The starting design is an antibody Fv that sits against a CENP-V/GFA domain-containing protein, using loops from both variable domains. All structures and outcomes here come from a structural model and are plausible predictions that no measurement has verified.

Target: MVLTGHCLCKAVTYKVDVDAPIITGYDHCDDCQRQTGSTYSLVVVVPKDKLTIDGPTKSWAGKGSSGKAVHRIFCSECGSPIAHDPDAVPEIIALKGGTLDAEIKKTLKPDTEIWTVGKLPFCQESLAKPFTHMPKEG

Starting design: VH: QVQLQQWGAGLLKPSETLSLTCAVYGGSFNGFLWSWIRQPPGKGLEWIGEIFDDGSAVYNPSLKSRVTMSVDTSKNQFSLKVSSVTAADTAVYFCARLPGYDDIEYVWGKGTTVTVSS VL: QSVLTQPPSASGTPGQRVSISCSGSSSKIRIPLVWWYQQLPGTAPKLLIFLNYFRPSGVPDRFSGSKSGTSASLAISGLRSEDEADYYCAAWVPGYPGVVFGTGTKVTVL

This is the structural model for those sequences.
Amino acid sequence: MVLTGHCLCKAVTYKVDVDAPIITGYDHCDDCQRQTGSTYSLVVVVPKDKLTIDGPTKSWAGKGSSGKAVHRIFCSECGSPIAHDPDAVPEIIALKGGTLDAEIKKTLKPDTEIWTVGKLPFCQESLAKPFTHMPKEG
Amino acid sequence: QVQLQQWGAGLLKPSETLSLTCAVYGGSFNGFLWSWIRQPPGKGLEWIGEIFDDGSAVYNPSLKSRVTMSVDTSKNQFSLKVSSVTAADTAVYFCARLPGYDDIEYVWGKGTTVTVSS
Amino acid sequence: QSVLTQPPSASGTPGQRVSISCSGSSSKIRIPLVWWYQQLPGTAPKLLIFLNYFRPSGVPDRFSGSKSGTSASLAISGLRSEDEADYYCAAWVPGYPGVVFGTGTKVTVL
Repeated sequence: MVLTGHCLCKAVTYKVDVDAPIITGYDHCDDCQRQTGSTYSLVVVVPKDKLTIDGPTKSWAGKGSSGKAVHRIFCSECGSPIAHDPDAVPEIIALKGGTLDAEIKKTLKPDTEIWTVGKLPFCQESLAKPFTHMPKEG
Repeated sequence: QVQLQQWGAGLLKPSETLSLTCAVYGGSFNGFLWSWIRQPPGKGLEWIGEIFDDGSAVYNPSLKSRVTMSVDTSKNQFSLKVSSVTAADTAVYFCARLPGYDDIEYVWGKGTTVTVSS
Repeated sequence: QSVLTQPPSASGTPGQRVSISCSGSSSKIRIPLVWWYQQLPGTAPKLLIFLNYFRPSGVPDRFSGSKSGTSASLAISGLRSEDEADYYCAAWVPGYPGVVFGTGTKVTVL
């Protein structure tokens, strides 16, 4: 299975040759919100050695929670966020799932919420999910 | 290297409030989620909750009504209170920074034994 | 509450392979992301496996992780006496605000 995507201007393209992502989820951390300019980041985490990126990229090295660099990769032409690449976990890379081709991203089934302490109060998708059953059934 | 030191009263009577504190040394406090986990004697690990440096916290839903966590960023400390304790709260309590998906750095405290007398 | 169930014990002789399962209490519970911990007596847990099957630096490659959508497994090949410990899976489970720990498995080296 090959996941493909591109930036807004299509100058950056990428492909990932995997059967499935390691995780597909909502990352509510502040850095992910800022990188994407959005309420959370849809992250599609894949093995870094399965990813090929082509085209004009730049990166910015911020510090992650470990103090090790997190490289925020984006298209140098249009600014579309492509991925974050954590030095703390060199085996993986987190794609910004909104950049996947439309037919692929429509099939995603996010099943992980990350950093829920950072979840913005107006995000309502947890209203149907959380905890009506966990304290009694788990 | 980041190190955690934890302290608090180890012997309580039923209905008292458990209060534990954890101090962070050798690294940054801000920007991390800090957790409390407990382990009753001979039993498994139970996550209690986690707190961010701005004081926002999430808790284990089965304990949420009795648990409060807090931070003191000026001292690089975070704390746990468990109200209305019973013998079921007897455990070793750990403070920790747990690994995430994009950051596997972690650290656990050495644990504080808390006994609630019957 | 949702529980990650592990066998309470597993055993083997030195050199054997031991596997430990970790699964939700219902076949509907997906386990998208799993960590494995080793806990020696009287100590805090030590990370063995992250992101289902990766090892931190310093963890021997005789420890391996695998995962399907609803279960995970830790395997210890070439079992050694120092592997006698308690082992816990941990996971983010859909709908839970934090991490869920498994029930734990005591590994005995015979």

Numbering runs sequentially along each chain, with no antibody scheme. Binder residues are marked VH or VL, and unmarked residues are the target's.

In CDR-H3, VH Tyr101 lies against Ile23, Val45 and Ile114 and hydrogen bonds to Asp27 and His84, while VH Glu105 pairs with Lys68. VH Leu33 and VH Phe52 cover Trp115 and Val117. On the other chain, VL Phe54 rests on Ile22, Glu91 and Ile92, and CDR-L1 reaches Ile23 and Asp111. This design is the first baseline.

## Step 1: VH 104

With VH isoleucine 104 to leucine, the complex is predicted to be about as tight as the baseline. Either isomer leans on Val89, so this hydrophobic contact seems indifferent to where the side chain branches. Isoleucine stays.

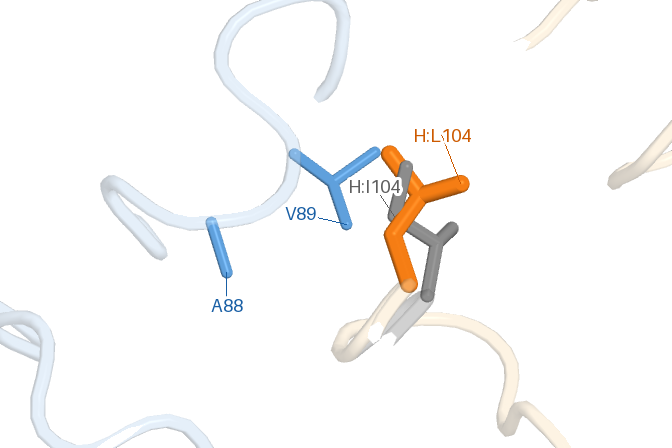
VH isoleucine 104 to leucine beside Ala88 and Val89, with the old side chain gray, the new one orange and target residues blue. In every panel, a dashed line is a polar contact in that particular model; only those that persist from model to model count as bonds in the text.

## Step 2: VH 103

On changing VH aspartate 103 to arginine, predicted engagement remains about steady. The aspartate hydrogen bonds to Ser65 and the Ser66 backbone, whereas arginine lies against Trp115. The new packing may offset the lost bonds, and the baseline is unchanged.

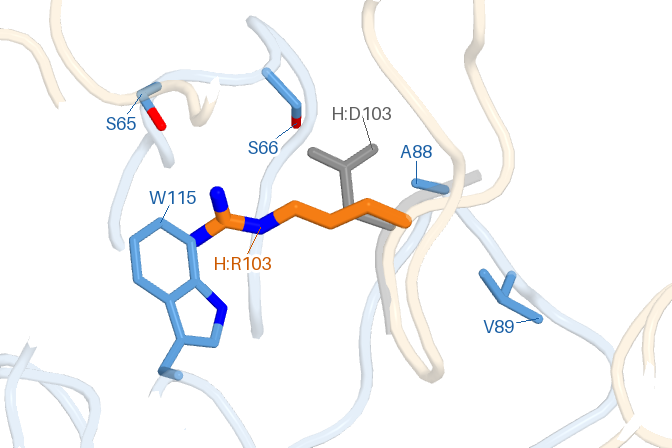
VH aspartate 103 to arginine, with Ser65, Ser66 and Trp115.

## Step 3: VH 101

Were the binder to take on VH tyrosine 101 to glycine, the expected result would be weaker binding. Glycine has no ring to lay against Ile23, Val45 and Ile114, and no polar side chain for Asp27 and His84. It may also loosen the loop. The variant cannot be placed reliably, so these reasons are inferred from the old contacts. Tyrosine stays.

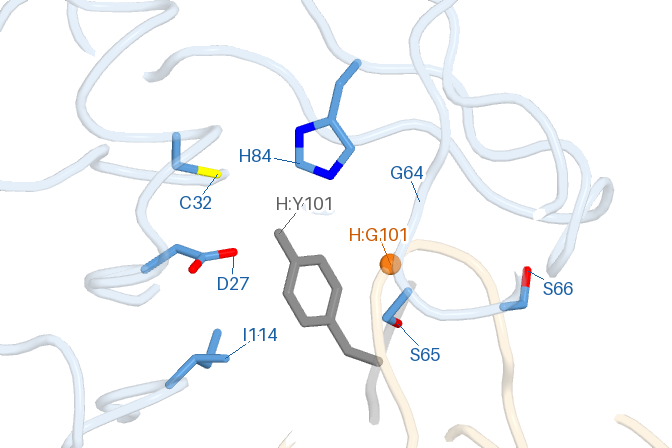
VH tyrosine 101 to glycine, laid onto the earlier pose, with Asp27, His84 and Ile114.

## Step 4: VL 30 and 54

Per the model, VL arginine 30 to histidine with VL phenylalanine 54 to serine probably impairs recognition severely. The arginine only grazes Asp111, but the phenylalanine covers Ile22, Glu91 and Ile92, a largely greasy patch ill suited to serine. I suspect the lost ring, though the paired mutations and an uncertain pose leave that open. Neither is kept.

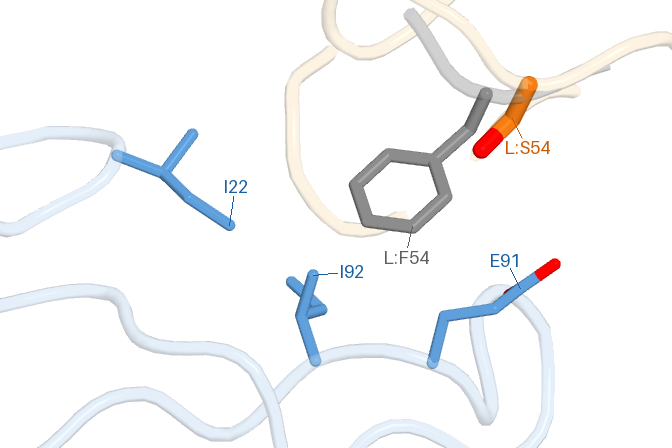
VL phenylalanine 54 to serine, with Ile22, Glu91 and Ile92.

## Step 5: VL 33 and 94

Judged against the baseline, VL leucine 33 to glutamine with VL proline 94 to valine gives a firmer predicted hold. Where leucine simply touches Ile23, glutamine lies along Ile22 and Ile23 and hydrogen bonds to the Ile22 backbone and Thr112. Valine settles against Asp111, which proline hardly reaches.

Elsewhere VL Leu51 picks up Ile22, while VL Trp92 leaves Thr112 and VH Asp103 loses its bond to Ser65. An amide plausibly suits the exposed strand backbone, but either mutation could supply the gain. Both enter the baseline.

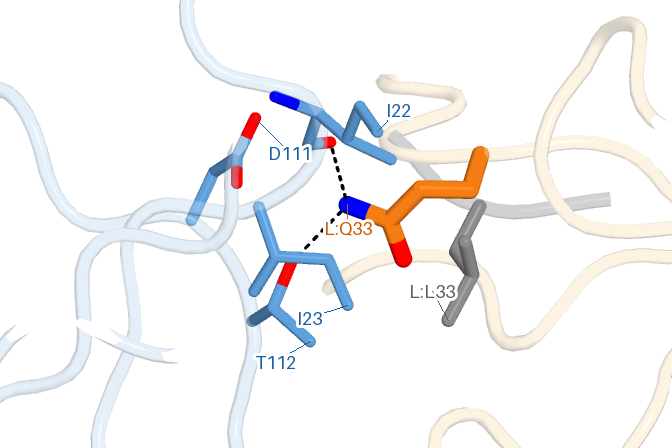
VL leucine 33 to glutamine, with Ile22, Ile23 and Thr112.

## Step 6: VL 32 and 94

With VL proline 32 to leucine and VL valine 94 back to proline, the modelled complex is tighter than the baseline. Leucine keeps the Asp111 contact and extends to Lys129, whose long aliphatic stem offers a reasonable surface for it. The restored proline now meets Ala128.

The pose also shifts toward contacts with the target's C-terminal tail. VH Phe52 gives up Val117 and gains His133, and VH Tyr101 meets Pro135, forming a backbone-to-backbone hydrogen bond. These gains apparently outweigh VH Phe32 leaving Ser65 and VH Leu33 leaving Trp115. Both mutations carry forward.

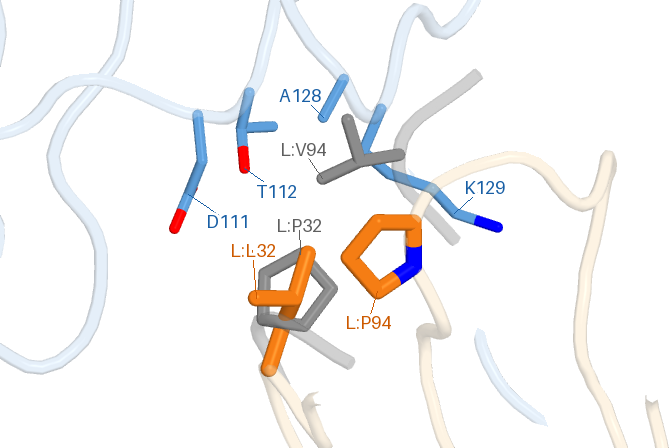
VL proline 32 to leucine and VL valine 94 to proline, with Asp111, Ala128 and Lys129.

## Step 7: VL 53 and 99

After VL tyrosine 53 to tryptophan and VL valine 99 to tyrosine, predicted engagement fades. The old tyrosine touches Pro47 and the valine sits against Glu137 and Gly138, yet neither larger replacement finds a lasting partner. The pose moves and the His133 and Pro135 contacts just gained are lost, perhaps because the added bulk fits poorly. The baseline stands.

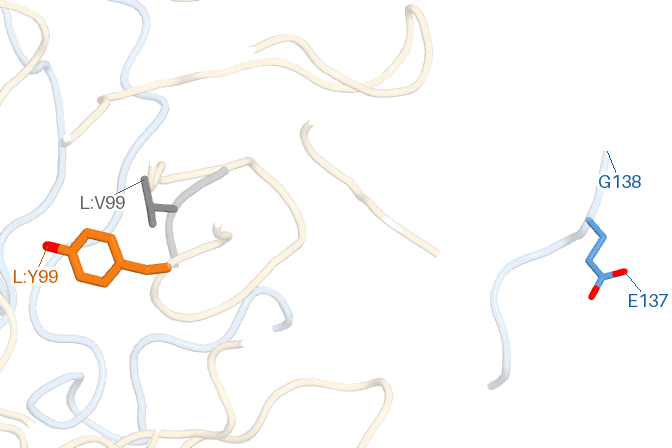
VL valine 99 to tyrosine, with Glu137 and Gly138.

## Step 8: VH 58 and 103

Adopting VH valine 58 to tyrosine and VH aspartate 103 to lysine would be expected to weaken binding. Tyrosine adds a hydrogen bond to His133, where valine merely brushes Thr132. Lysine leaves the aspartate's place by Ser66 and Ala88 for Pro135. As the pose shifts, VH Tyr101 loses Pro135 and VH Asp102 loses Met134, which may cost more than the new bond returns. Both mutations are dropped.

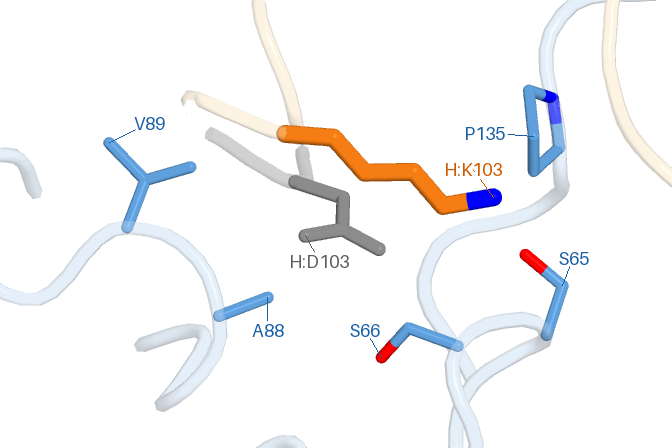
VH aspartate 103 to lysine, with Ser66, Ala88 and Pro135.

## Step 9: VH 57

According to the model, VH alanine 57 to threonine probably enhances recognition. Neither residue makes steady contact with the target. A salt bridge appears between VH Asp103 and Lys136, but the contacts do not explain how threonine would bring that about. The variant becomes the baseline.

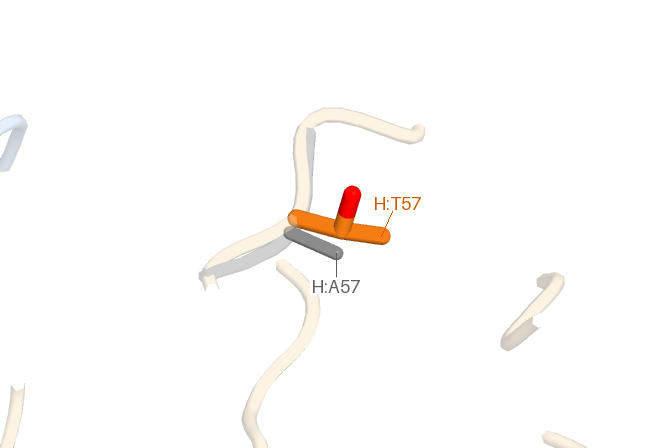
VH alanine 57 to threonine, with no target residue near enough to draw.

## Step 10: VL 32

Against this baseline, VL leucine 32 to alanine has a far looser predicted hold. Leucine spans Asp111 and Lys129, while alanine only skims Asp111 and Thr112. The Fv shifts, with VH Leu33 leaving Lys136 for its starting partners Trp115 and Val117. This lone mutation suggests that leucine's reach supports the pose that engages the tail. Leucine stays.

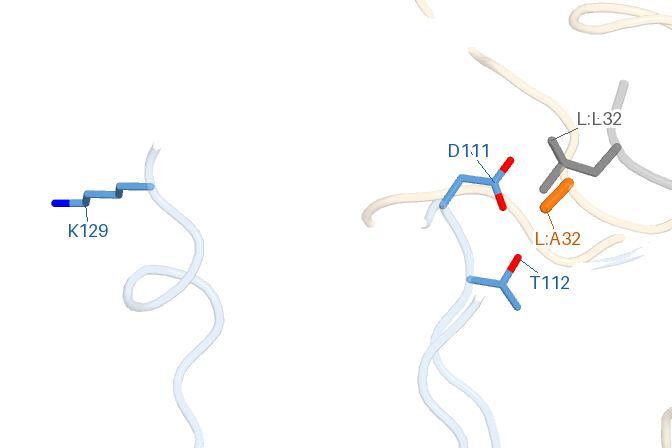
VL leucine 32 to alanine, with Asp111, Thr112 and Lys129.

## Step 11: VH 105 and VL 32

With VH glutamate 105 to serine and VL leucine 32 to alanine, the computed complex is much less tight than the baseline. Serine forfeits the Lys68 salt bridge and scarcely reaches Ser66. Alanine again loses Lys129, and the pose slips similarly. Since alanine alone is so damaging, the salt bridge's worth cannot be read here. Neither mutation is kept.

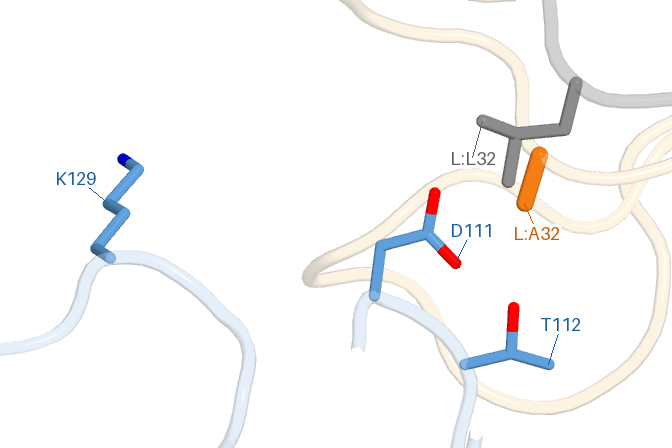
VL leucine 32 to alanine in this double variant, beside Asp111, Thr112 and Lys129.

## Step 12: VH 102

For VH aspartate 102 to tyrosine, engagement is predicted to weaken. Tyrosine retains Met134 and gains packing and a hydrogen bond at His84, but sacrifices the salt bridge to Lys136. Charge pairing with the tail seems worth more here than extra aromatic surface, and aspartate remains.

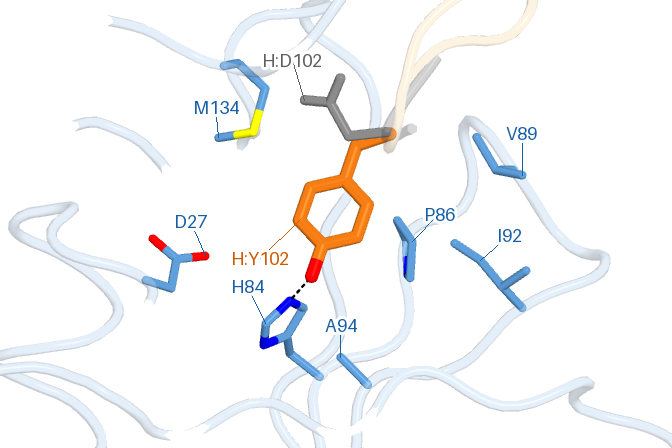
VH aspartate 102 to tyrosine, with His84, Pro86 and Met134.

## Step 13: VH 101 and 103

Were the binder to carry VH tyrosine 101 to tryptophan and VH aspartate 103 to methionine, predicted binding would decline. Tryptophan keeps most of the hydrophobic contacts and adds Val45, Ala94 and Glu137, but loses Pro135 and its backbone hydrogen bond. Methionine moves onto Pro135 and cannot pair with Lys136. Added packing apparently fails to replace these polar links, though the blame cannot be divided. The baseline holds.

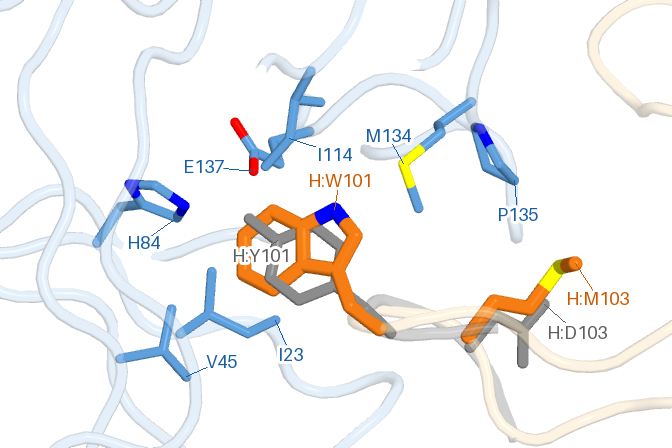
VH tyrosine 101 to tryptophan and VH aspartate 103 to methionine, with Ile23, Ile114, Met134 and Pro135.

## Step 14: VH 54 and VL 32

In the model, VH aspartate 54 to asparagine with VL leucine 32 to alanine probably impairs recognition greatly. Asparagine gives up only a glancing contact with His133. Alanine once more lets go of Lys129, and the shifted Fv sheds contacts with His133, Lys136 and Glu137. Given step 10, alanine is the likelier cause. Both are discarded.

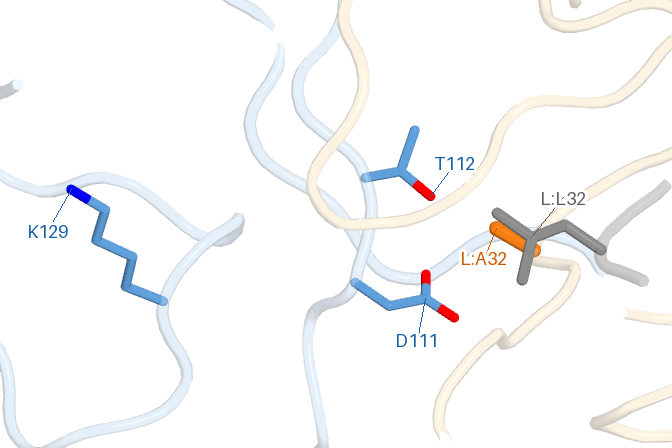
VL leucine 32 to alanine, seen with Asp111, Thr112 and Lys129.

## Step 15: VL 33 and 99

Relative to the baseline, VL glutamine 33 to leucine with VL valine 99 to threonine leaves a much looser modelled hold. Leucine keeps Ile23, but its side chain cannot hydrogen bond to the Ile22 backbone. Threonine, valine's size but more polar, comes away from Glu137 and Gly138, and the pose shifts. Either loss could matter, and neither mutation is retained.

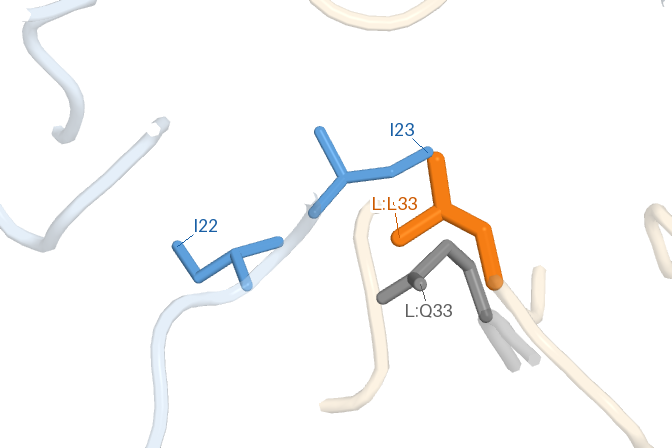
VL glutamine 33 to leucine, with Ile22 and Ile23.

## The resulting design and what the target wants

The best design is the baseline from step 9, which combines VL proline 32 to leucine, VL leucine 33 to glutamine and VH alanine 57 to threonine. It is predicted to bind far better than the start, with moderate confidence in its interface.

Final design: VH: QVQLQQWGAGLLKPSETLSLTCAVYGGSFNGFLWSWIRQPPGKGLEWIGEIFDDGSTVYNPSLKSRVTMSVDTSKNQFSLKVSSVTAADTAVYFCARLPGYDDIEYVWGKGTTVTVSS VL: QSVLTQPPSASGTPGQRVSISCSGSSSKIRILQVWWYQQLPGTAPKLLIFLNYFRPSGVPDRFSGSKSGTSASLAISGLRSEDEADYYCAAWVPGYPGVVFGTGTKVTVL

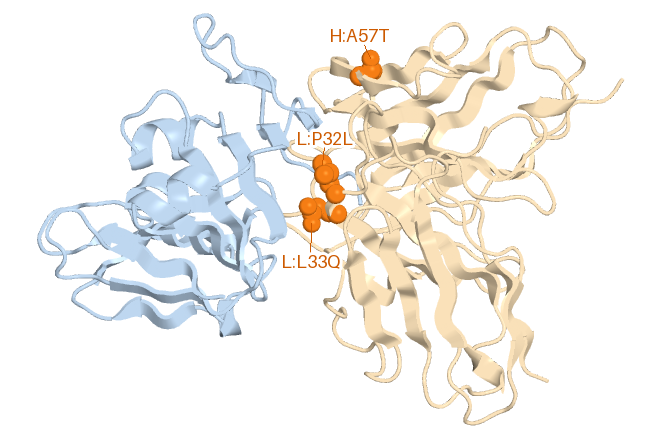
The final complex, with the target pale blue, the binder pale orange and side chains that differ from the start as orange spheres.

The predictions favor a binder that covers the hydrophobic strand residues Ile22, Ile23, Ile92 and Ile114 while holding the tail from His133 to Gly138. In VL, the clearest preference is for leucine at 32, long enough to reach Lys129. Paired mutations point less firmly to a hydrogen-bonding amide at VL 33, an aromatic ring at VL 54 and a compact hydrophobe at VL 99.

In VH, they favor tyrosine at 101, between the strands and the tail, and aspartate at 102, facing Lys136. VH Asp103 shares that lysine, although arginine is tolerated there in the starting design. VH 104 accepts isoleucine or leucine, and threonine helps at VH 57 for no evident reason.

The models argue against trimming VL Leu32 or VH Tyr101, and against trading the tail's salt bridges and backbone hydrogen bond for bulk. A new local contact seems a poor bargain when the tail is held less well for it.